Q: The target is an RteC domain-containing protein from Bacteroidales, possibly just one domain of it: MKPQISSKLIYYNSIYNIELKRPTGSDDVQTQYYVSELDSLTTFFNQNLTFYQYYRTNACYLDDKYFLRGKPDIHLIIDNSFFDSDPQFSTSYDFKVAKILANELIKIYLTNRIKELTNEGLRKRNQGSCCQMTWTGSKRGLVELIYAFDTCGAFDKGNTDIKTIAVNFEKMFNIDLGDFYHIYMEIKGRKINRTRYLDILQKNLLRRMEEED

The starting design is a 74-residue minibinder: SSQLDILRELLYEQIDVLEEEVDEIPGDHEDLEEALQRIEEKADDPEGFTKAISKELQNELVRIMKVIEERRNQ

A model of the two together, with the target as the first chain:
């Protein structure tokens, strides 16, 4: 038996919905929003305590109750309704396991966001002293740039290998590229727009120059 | 805005995972790969990417997830 959907997808979909609904406003407004979402996870955990304990203990005695009925008995407070409303996803044991794993990651995300908003002075003081940048652009775009820089020999007269370039970009931009060769192969395999990020960079830079004229 | 940047990044992360899952399905799935590429193109559009567009793209990703599960179970 294999998962019908990965906990990673449930996690990203859930964070998407949380961030979509996040109110604009002060740090206090945003903190209260994240606290409310975290309380919703606690409520979900309490409403599903028997199943969660079953999963933690790896016991099988409740499989008939949770999976043979074929419908969701539990409404989730976190808005990932695309998965919950479709019977193809919501009734399997693997989906419930994937959701438990995703909820643990969601708790970590929310806790970190609250901590960042509460401790803004400490985080901003460290950023100001080390000038750390975080890449918030396309991950694929960064991989495209790395391969472009390697191809043109932009570093150390072309003597720096691509792995060294990637490691330094990961450190400089606070991002984990993982298997960036796999990402490059996906970019290379596109039928159209194989240099999508470079094209966007060129278009935006030219537009800026034209506006300054 | 920072919200739109976060939403765009989350769409990219889901696209990356789905591309890996398509690669795991035996056979040729060019239609799924092209659909994912089209979503990424719309997310990349700095002038056209709005909150409403991000929601439309999220819905398309869910539809692709359903197709992937259907082909995986065959």

How does it sit?

A: All structures and binding outcomes here are computed, not measured. The binder's first helix lays L7, L10, V17 and L18 along a target helix bearing L9, Y12, Y16 and L20, while binder Q3 hydrogen-bonds to the backbone of target E19 and L20. The third helix meets target Y16 through S54 and Q58, and target F82 and F83 through V62 and M65. From the second helix, E40 forms a salt bridge with target R196.

Q: Were the binder to carry E to D at position 41 and M to W at 65, how would it fare?

A: Likely better, so this becomes the parent sequence. In the third helix, W65 packs against target L9 and F83 as methionine did, and its broad ring may cover that hydrophobic patch more fully. D41, in the second helix, only grazes target R196, and binder Q58 loses its hydrogen bond to target N13. Neither mutation is tested alone.

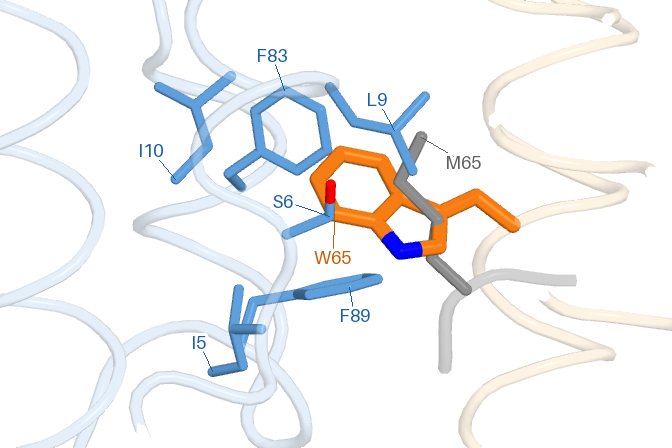
M to W at 65 near target L9 and F83, with the old side chain gray, the new one orange and target residues blue. Only one of the repeated predictions is pictured each time, with dashes for its possible hydrogen bonds; the text follows the consensus of the predictions, so the two can differ.

Q: Say whether the next round, D to L at 16 and E to S at 70, raises binding.

A: It doesn't; predicted binding is flat, and the parent sequence stays. First-helix position 16 trades a salt bridge with target R140 for packing against it, and S70 loses touch with target Q88. Salt bridges gained elsewhere may compensate.

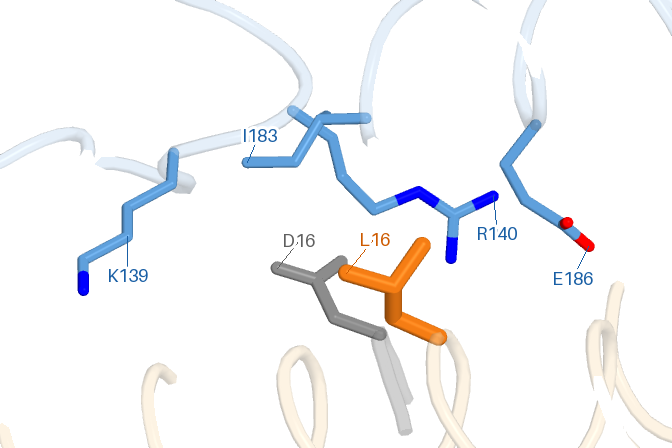
D to L at 16, with target K139, R140 and E186.

Q: Do L to A at 18, E to W at 20, E to D at 40 and E to M at 70 weaken or strengthen the grip?

A: They are predicted to weaken it greatly, and no reliable pose emerges. Binder L18 rested on target L9, so alanine may leave a hydrophobic gap, but any of the mutations could be responsible.

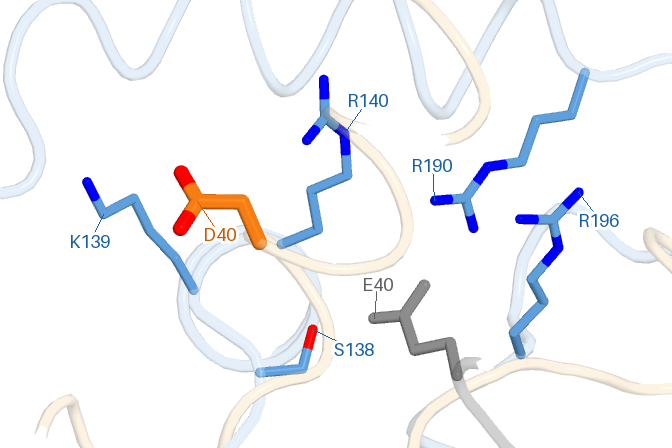
E to D at 40, overlaid on the earlier pose, with target R140, R190 and R196.

Q: How would the binder fare with E to T at 13, K to F at 51, Q to L at 58 and E to M at 69?

A: Likely far worse, again without a trustworthy pose. In the parent sequence, E13 hydrogen-bonds to target Y12, K51 lies against target L20 and Q58 against target Y16. Disturbing these together may be too much.

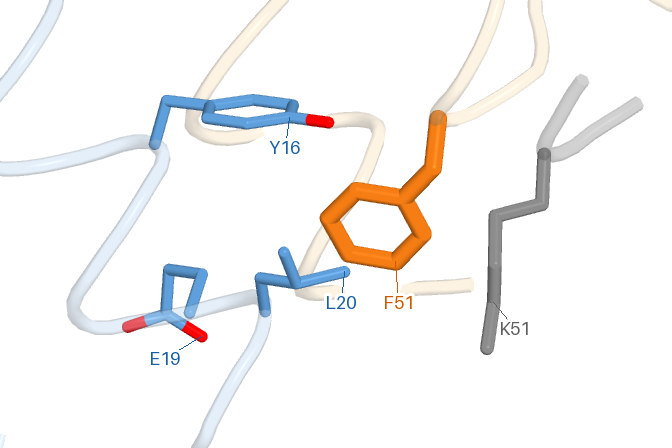
K to F at 51, with target Y16, E19 and L20.

Q: Does D to E at 5, with E to R at 34, raise binding?

A: It does in the prediction, giving a new parent sequence. Early in the first helix, the longer E5 settles against target T136, which aspartate only brushed. Second-helix position 34 has no stable contact before or after, so the contacts explain little of the gain.

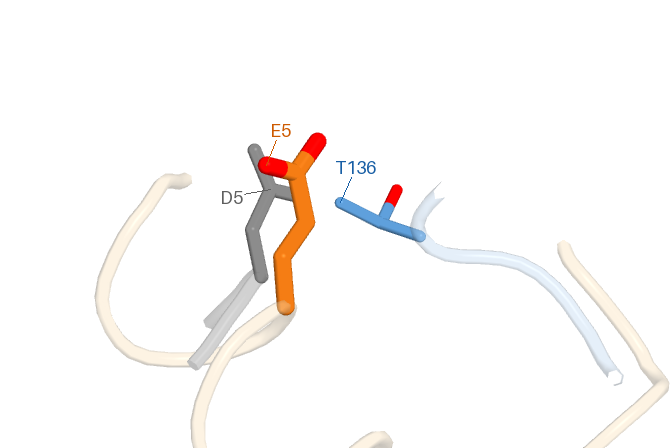
D to E at 5, with target T136.

Q: What happens to the grip with I to V at 6, Y to P at 12, E to Q at 30 and Q to D at 37?

A: It is expected to weaken. Binder V6 still meets target E19, but the pose shifts, with binder L10 coming off target E19 and binder S54 no longer packing on target Y16. The binder's Y12 hardly touched the target, yet proline lacks a backbone NH and could distort the first helix.

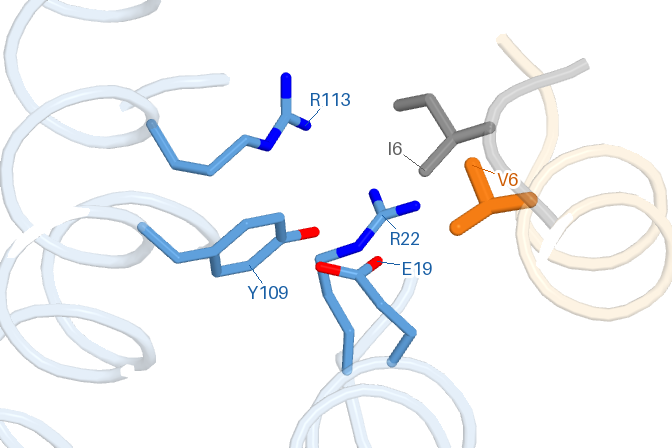
I to V at 6, with target E19, R22, Y109 and R113.

Q: How would V to I at 62 and R to L at 72 compare with the parent sequence?

A: Likely on par, so neither is kept. Both sit in the third helix. I62 just skims target N13, as valine did, and L72 finds target M1, at the chain's tip, which may offer little hold.

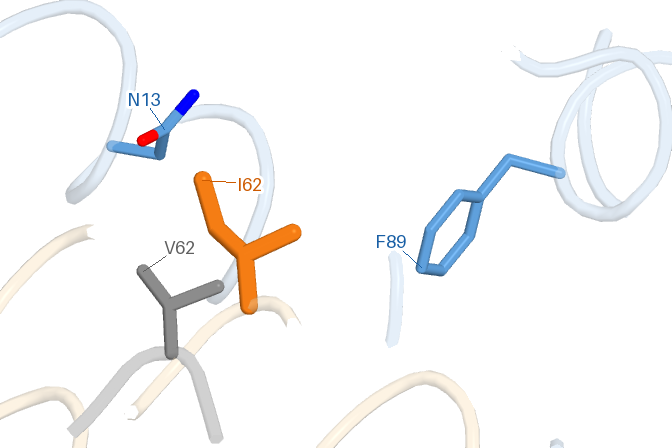
V to I at 62, with target N13 and F89.

Q: Say whether R to K at 8 and E to Y at 40 raise binding.

A: They don't; predicted binding falls sharply. Binder Y40 packs against target R196 and I200, but gives up glutamate's salt bridge to R196, and the pose moves. Position 8 makes no lasting contact either way, so the lost charge pairing is a plausible cause.

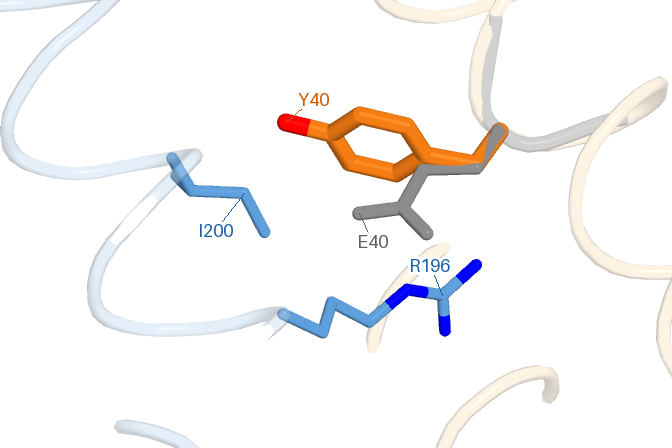
E to Y at 40, the old binder overlaid on the new pose, with target R196 and I200.

Q: Do Q to M at 14 and D to E at 16 loosen or tighten the grip?

A: Neither; the modelled grip is essentially unchanged, and the parent sequence stands. Binder M14 keeps target Y12 and adds N13, while binder E16 leaves target R140 and approaches the like-charged E186. Gains and losses may cancel.

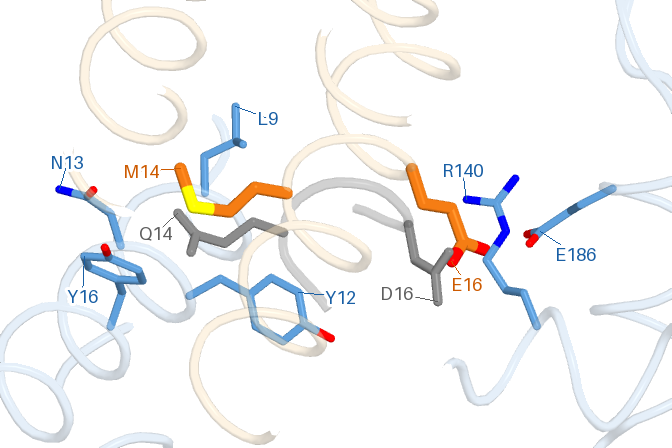
Q to M at 14 and D to E at 16, with target Y12, N13, R140 and E186.

Q: Were the binder to carry Q to I at 3 and Y to S at 12, how would it do?

A: Likely far worse. Binder I3 touches target L20, but its hydrocarbon side chain cannot replace glutamine's hydrogen bonds to the target backbone. Binder S12 barely reaches target R140, and serine is a poor helix former, so either mutation could hurt.

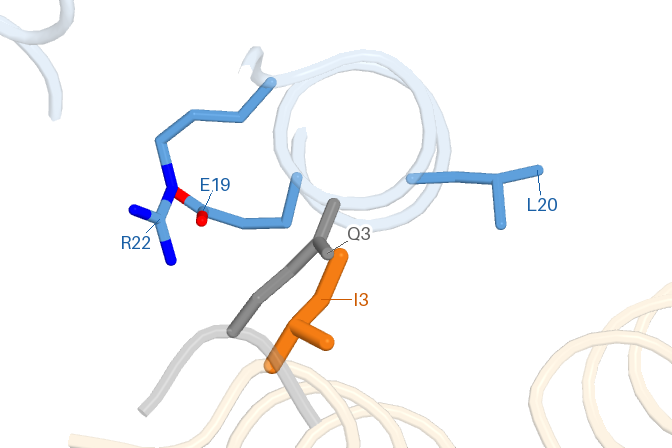
Q to I at 3, with target E19, L20 and R22.

Q: Is binding raised by Y to A at 12 and W to F at 65?

A: No, it is predicted to drop steeply. Binder W65 lay against target I5 and L9; the smaller F65 meets L9 and F89, perhaps filling the site less well. Binder A12 has no steady contact. Alanine suits helices, so if position 12 contributes, helix distortion alone seems an insufficient explanation.

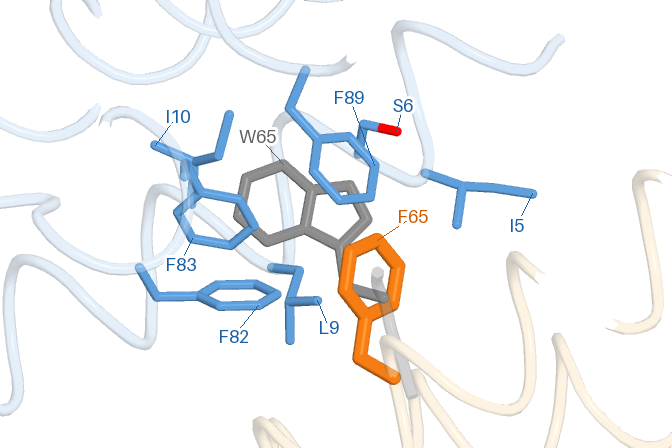
W to F at 65, with target I5, L9, F83 and F89.

Q: Do E to F at 30 and E to S at 47 weaken or strengthen the grip?

A: They are expected to weaken it severely, leaving no dependable pose. Binder E47, in a loop, formed a salt bridge with target R207 that serine cannot make. Second-helix E30 had no steady partner, though phenylalanine there could affect the binder itself.

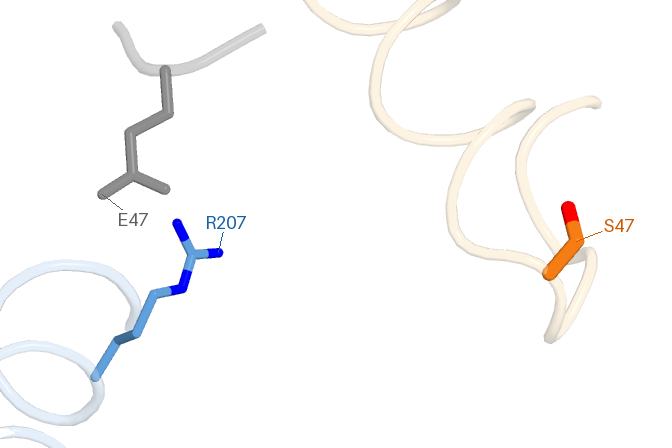
E to S at 47, overlaid on the earlier pose, with target R207.

Q: How would the binder fare with R to E at 8 and E to D at 13?

A: Likely level with the parent sequence, which remains. In the first helix, E8 gains a salt bridge with target R196, while the shorter D13 loses the hydrogen bond to target Y12. One may offset the other.

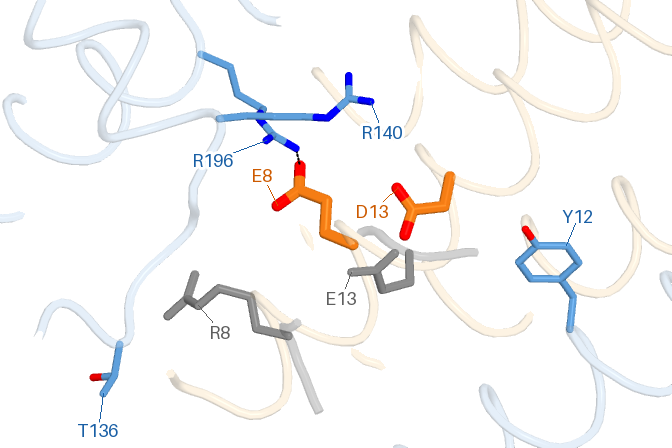
R to E at 8 and E to D at 13, with target Y12 and R196.

Q: Say whether E to Q at 47 and K to F at 51 raise binding.

A: They don't; they lower it in the prediction. Binder Q47 keeps a hydrogen bond to target R207 but loses the charge attraction. Binder F51 scarcely reaches target L20, where lysine's flexible chain packed. Both contacts look poorer.

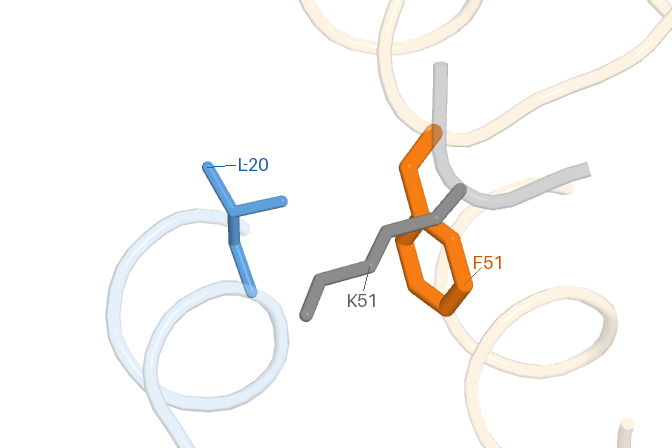
K to F at 51, with target L20.

Q: What do L to M at 10, E to M at 21, V to M at 62 and R to Q at 72 do to the grip?

A: They are predicted to strengthen it, and this becomes the parent sequence. The pose shifts. In the first helix, M10 keeps target I15 and Y16 and trades E19 for Y12, while M21 packs on target I5 and L9, where glutamate made only glancing contact. In the third, M62 reaches target F82 and F83, and Q72 just brushes target M1. Long, flexible, nonpolar methionines plausibly suit this surface, though the credit cannot be divided.

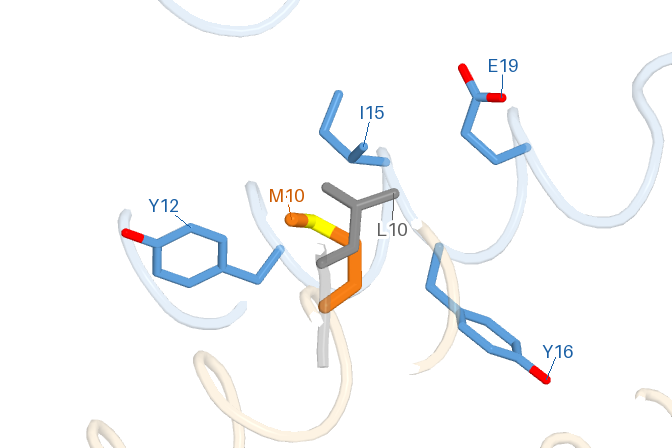
L to M at 10, with target Y12, I15, Y16 and E19.

Q: Were the binder to carry W to G at 65 and N to R at 73, how would it fare?

A: Likely worse. Binder W65 now spans target L9, F82, F83, D86 and F89; glycine loses all of that and may loosen the third helix. Binder R73 also drops asparagine's hydrogen bond to target Q88.

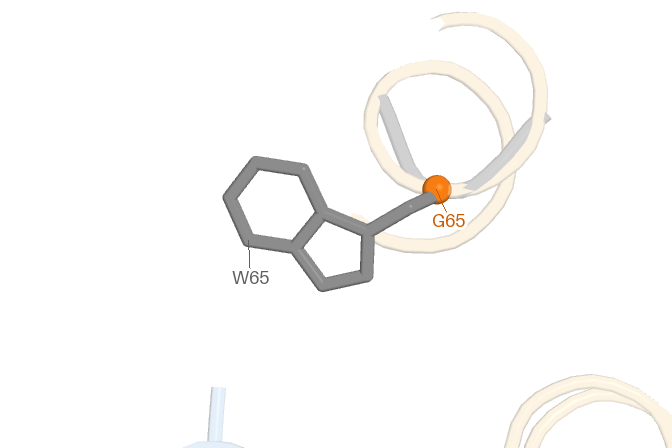
W to G at 65, the old binder overlaid on the new pose, with no target residue close enough to draw.

Q: Do Q to R at 3 and Q to M at 14 raise binding?

A: No, computed binding is flat despite a shifted pose, and neither is kept. Binder R3 hydrogen-bonds to the backbone of target R22, which may preserve glutamine's anchoring role despite the neighbouring like charge. Binder M14 meets target L9, Y12 and N13, just as glutamine did.

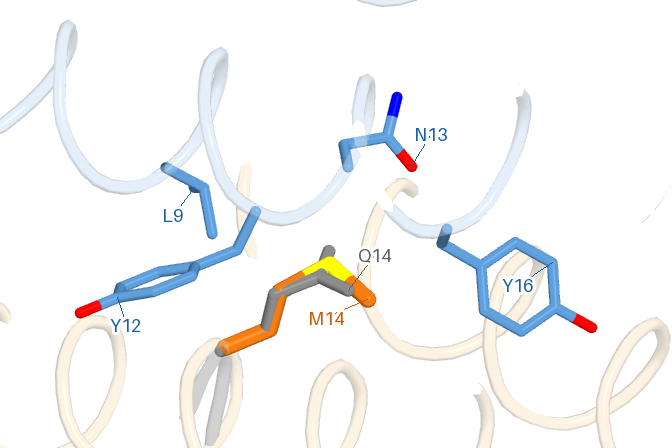
Q to M at 14, the old binder overlaid on the new pose, with target L9, Y12 and N13.

Q: Do Q to Y at 14, S to T at 54, R to K at 63 and Q to L at 72 weaken or strengthen the grip?

A: They are predicted to weaken it greatly. Binder Y14 loses target Y12 and the pose moves, suggesting that the ring fits badly. Binder T54 keeps serine's hydrogen bonds to target Y16, while K63 and L72 make no stable contact. The cause is not isolated.

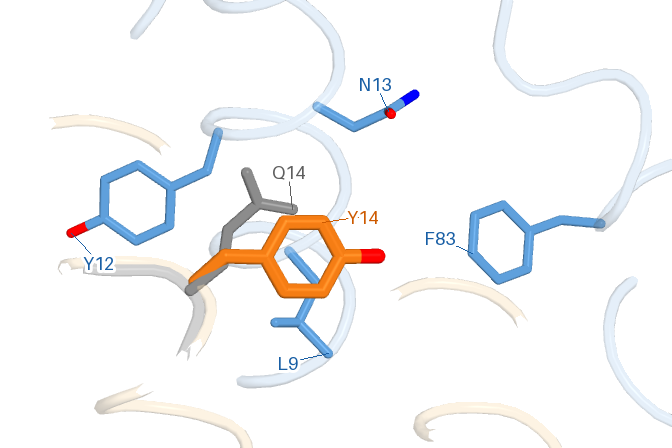
Q to Y at 14, the old binder overlaid on the new pose, with target L9, Y12 and N13.

Q: Which design comes out best overall?

A: The one carrying D to E at 5, L to M at 10, E to M at 21, E to R at 34, E to D at 41, V to M at 62, M to W at 65 and R to Q at 72. It is predicted to bind far better than the start, with a confidently modelled interface.

Its sequence is: SSQLEILREMLYEQIDVLEEMVDEIPGDHEDLERALQRIEDKADDPEGFTKAISKELQNELMRIWKVIEERQNQ

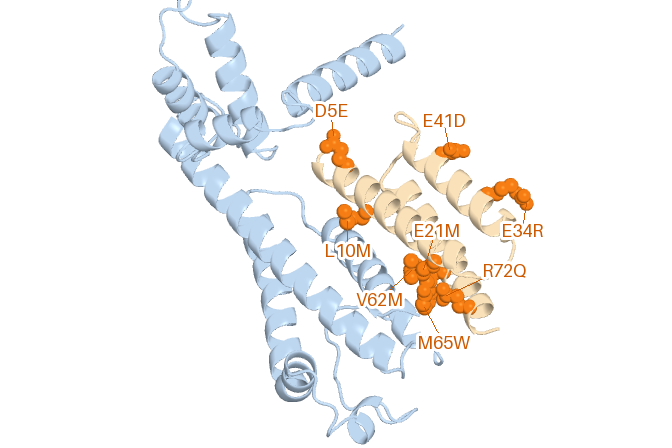
The final complex, with the target pale blue, the binder pale orange and side chains that differ from the start as orange spheres.

Q: What does this target want from a binder?

A: The predictions favor nonpolar coverage of the target helix from I5 to L20, by binder L7, M10, L11, V17, L18 and M21, and of target F82, F83 and F89, by binder M62 and the large ring of W65. They favor hydrogen-bonding side chains at binder positions 3 and 54, facing the target backbone near L20 and target Y16, and glutamates at 40 and 47, which can pair with target R196 and R207. Binder position 14 accepts a flexible glutamine or methionine.

Mutations always come in groups, so the cautions are inferences. The predictions disfavor shrinking binder W65, putting isoleucine at 3, removing the charge at 40 or 47, and placing aromatic rings at 14 or 51. Every variant replacing the binder's Y12 also fares worse, although its contacts do not show why.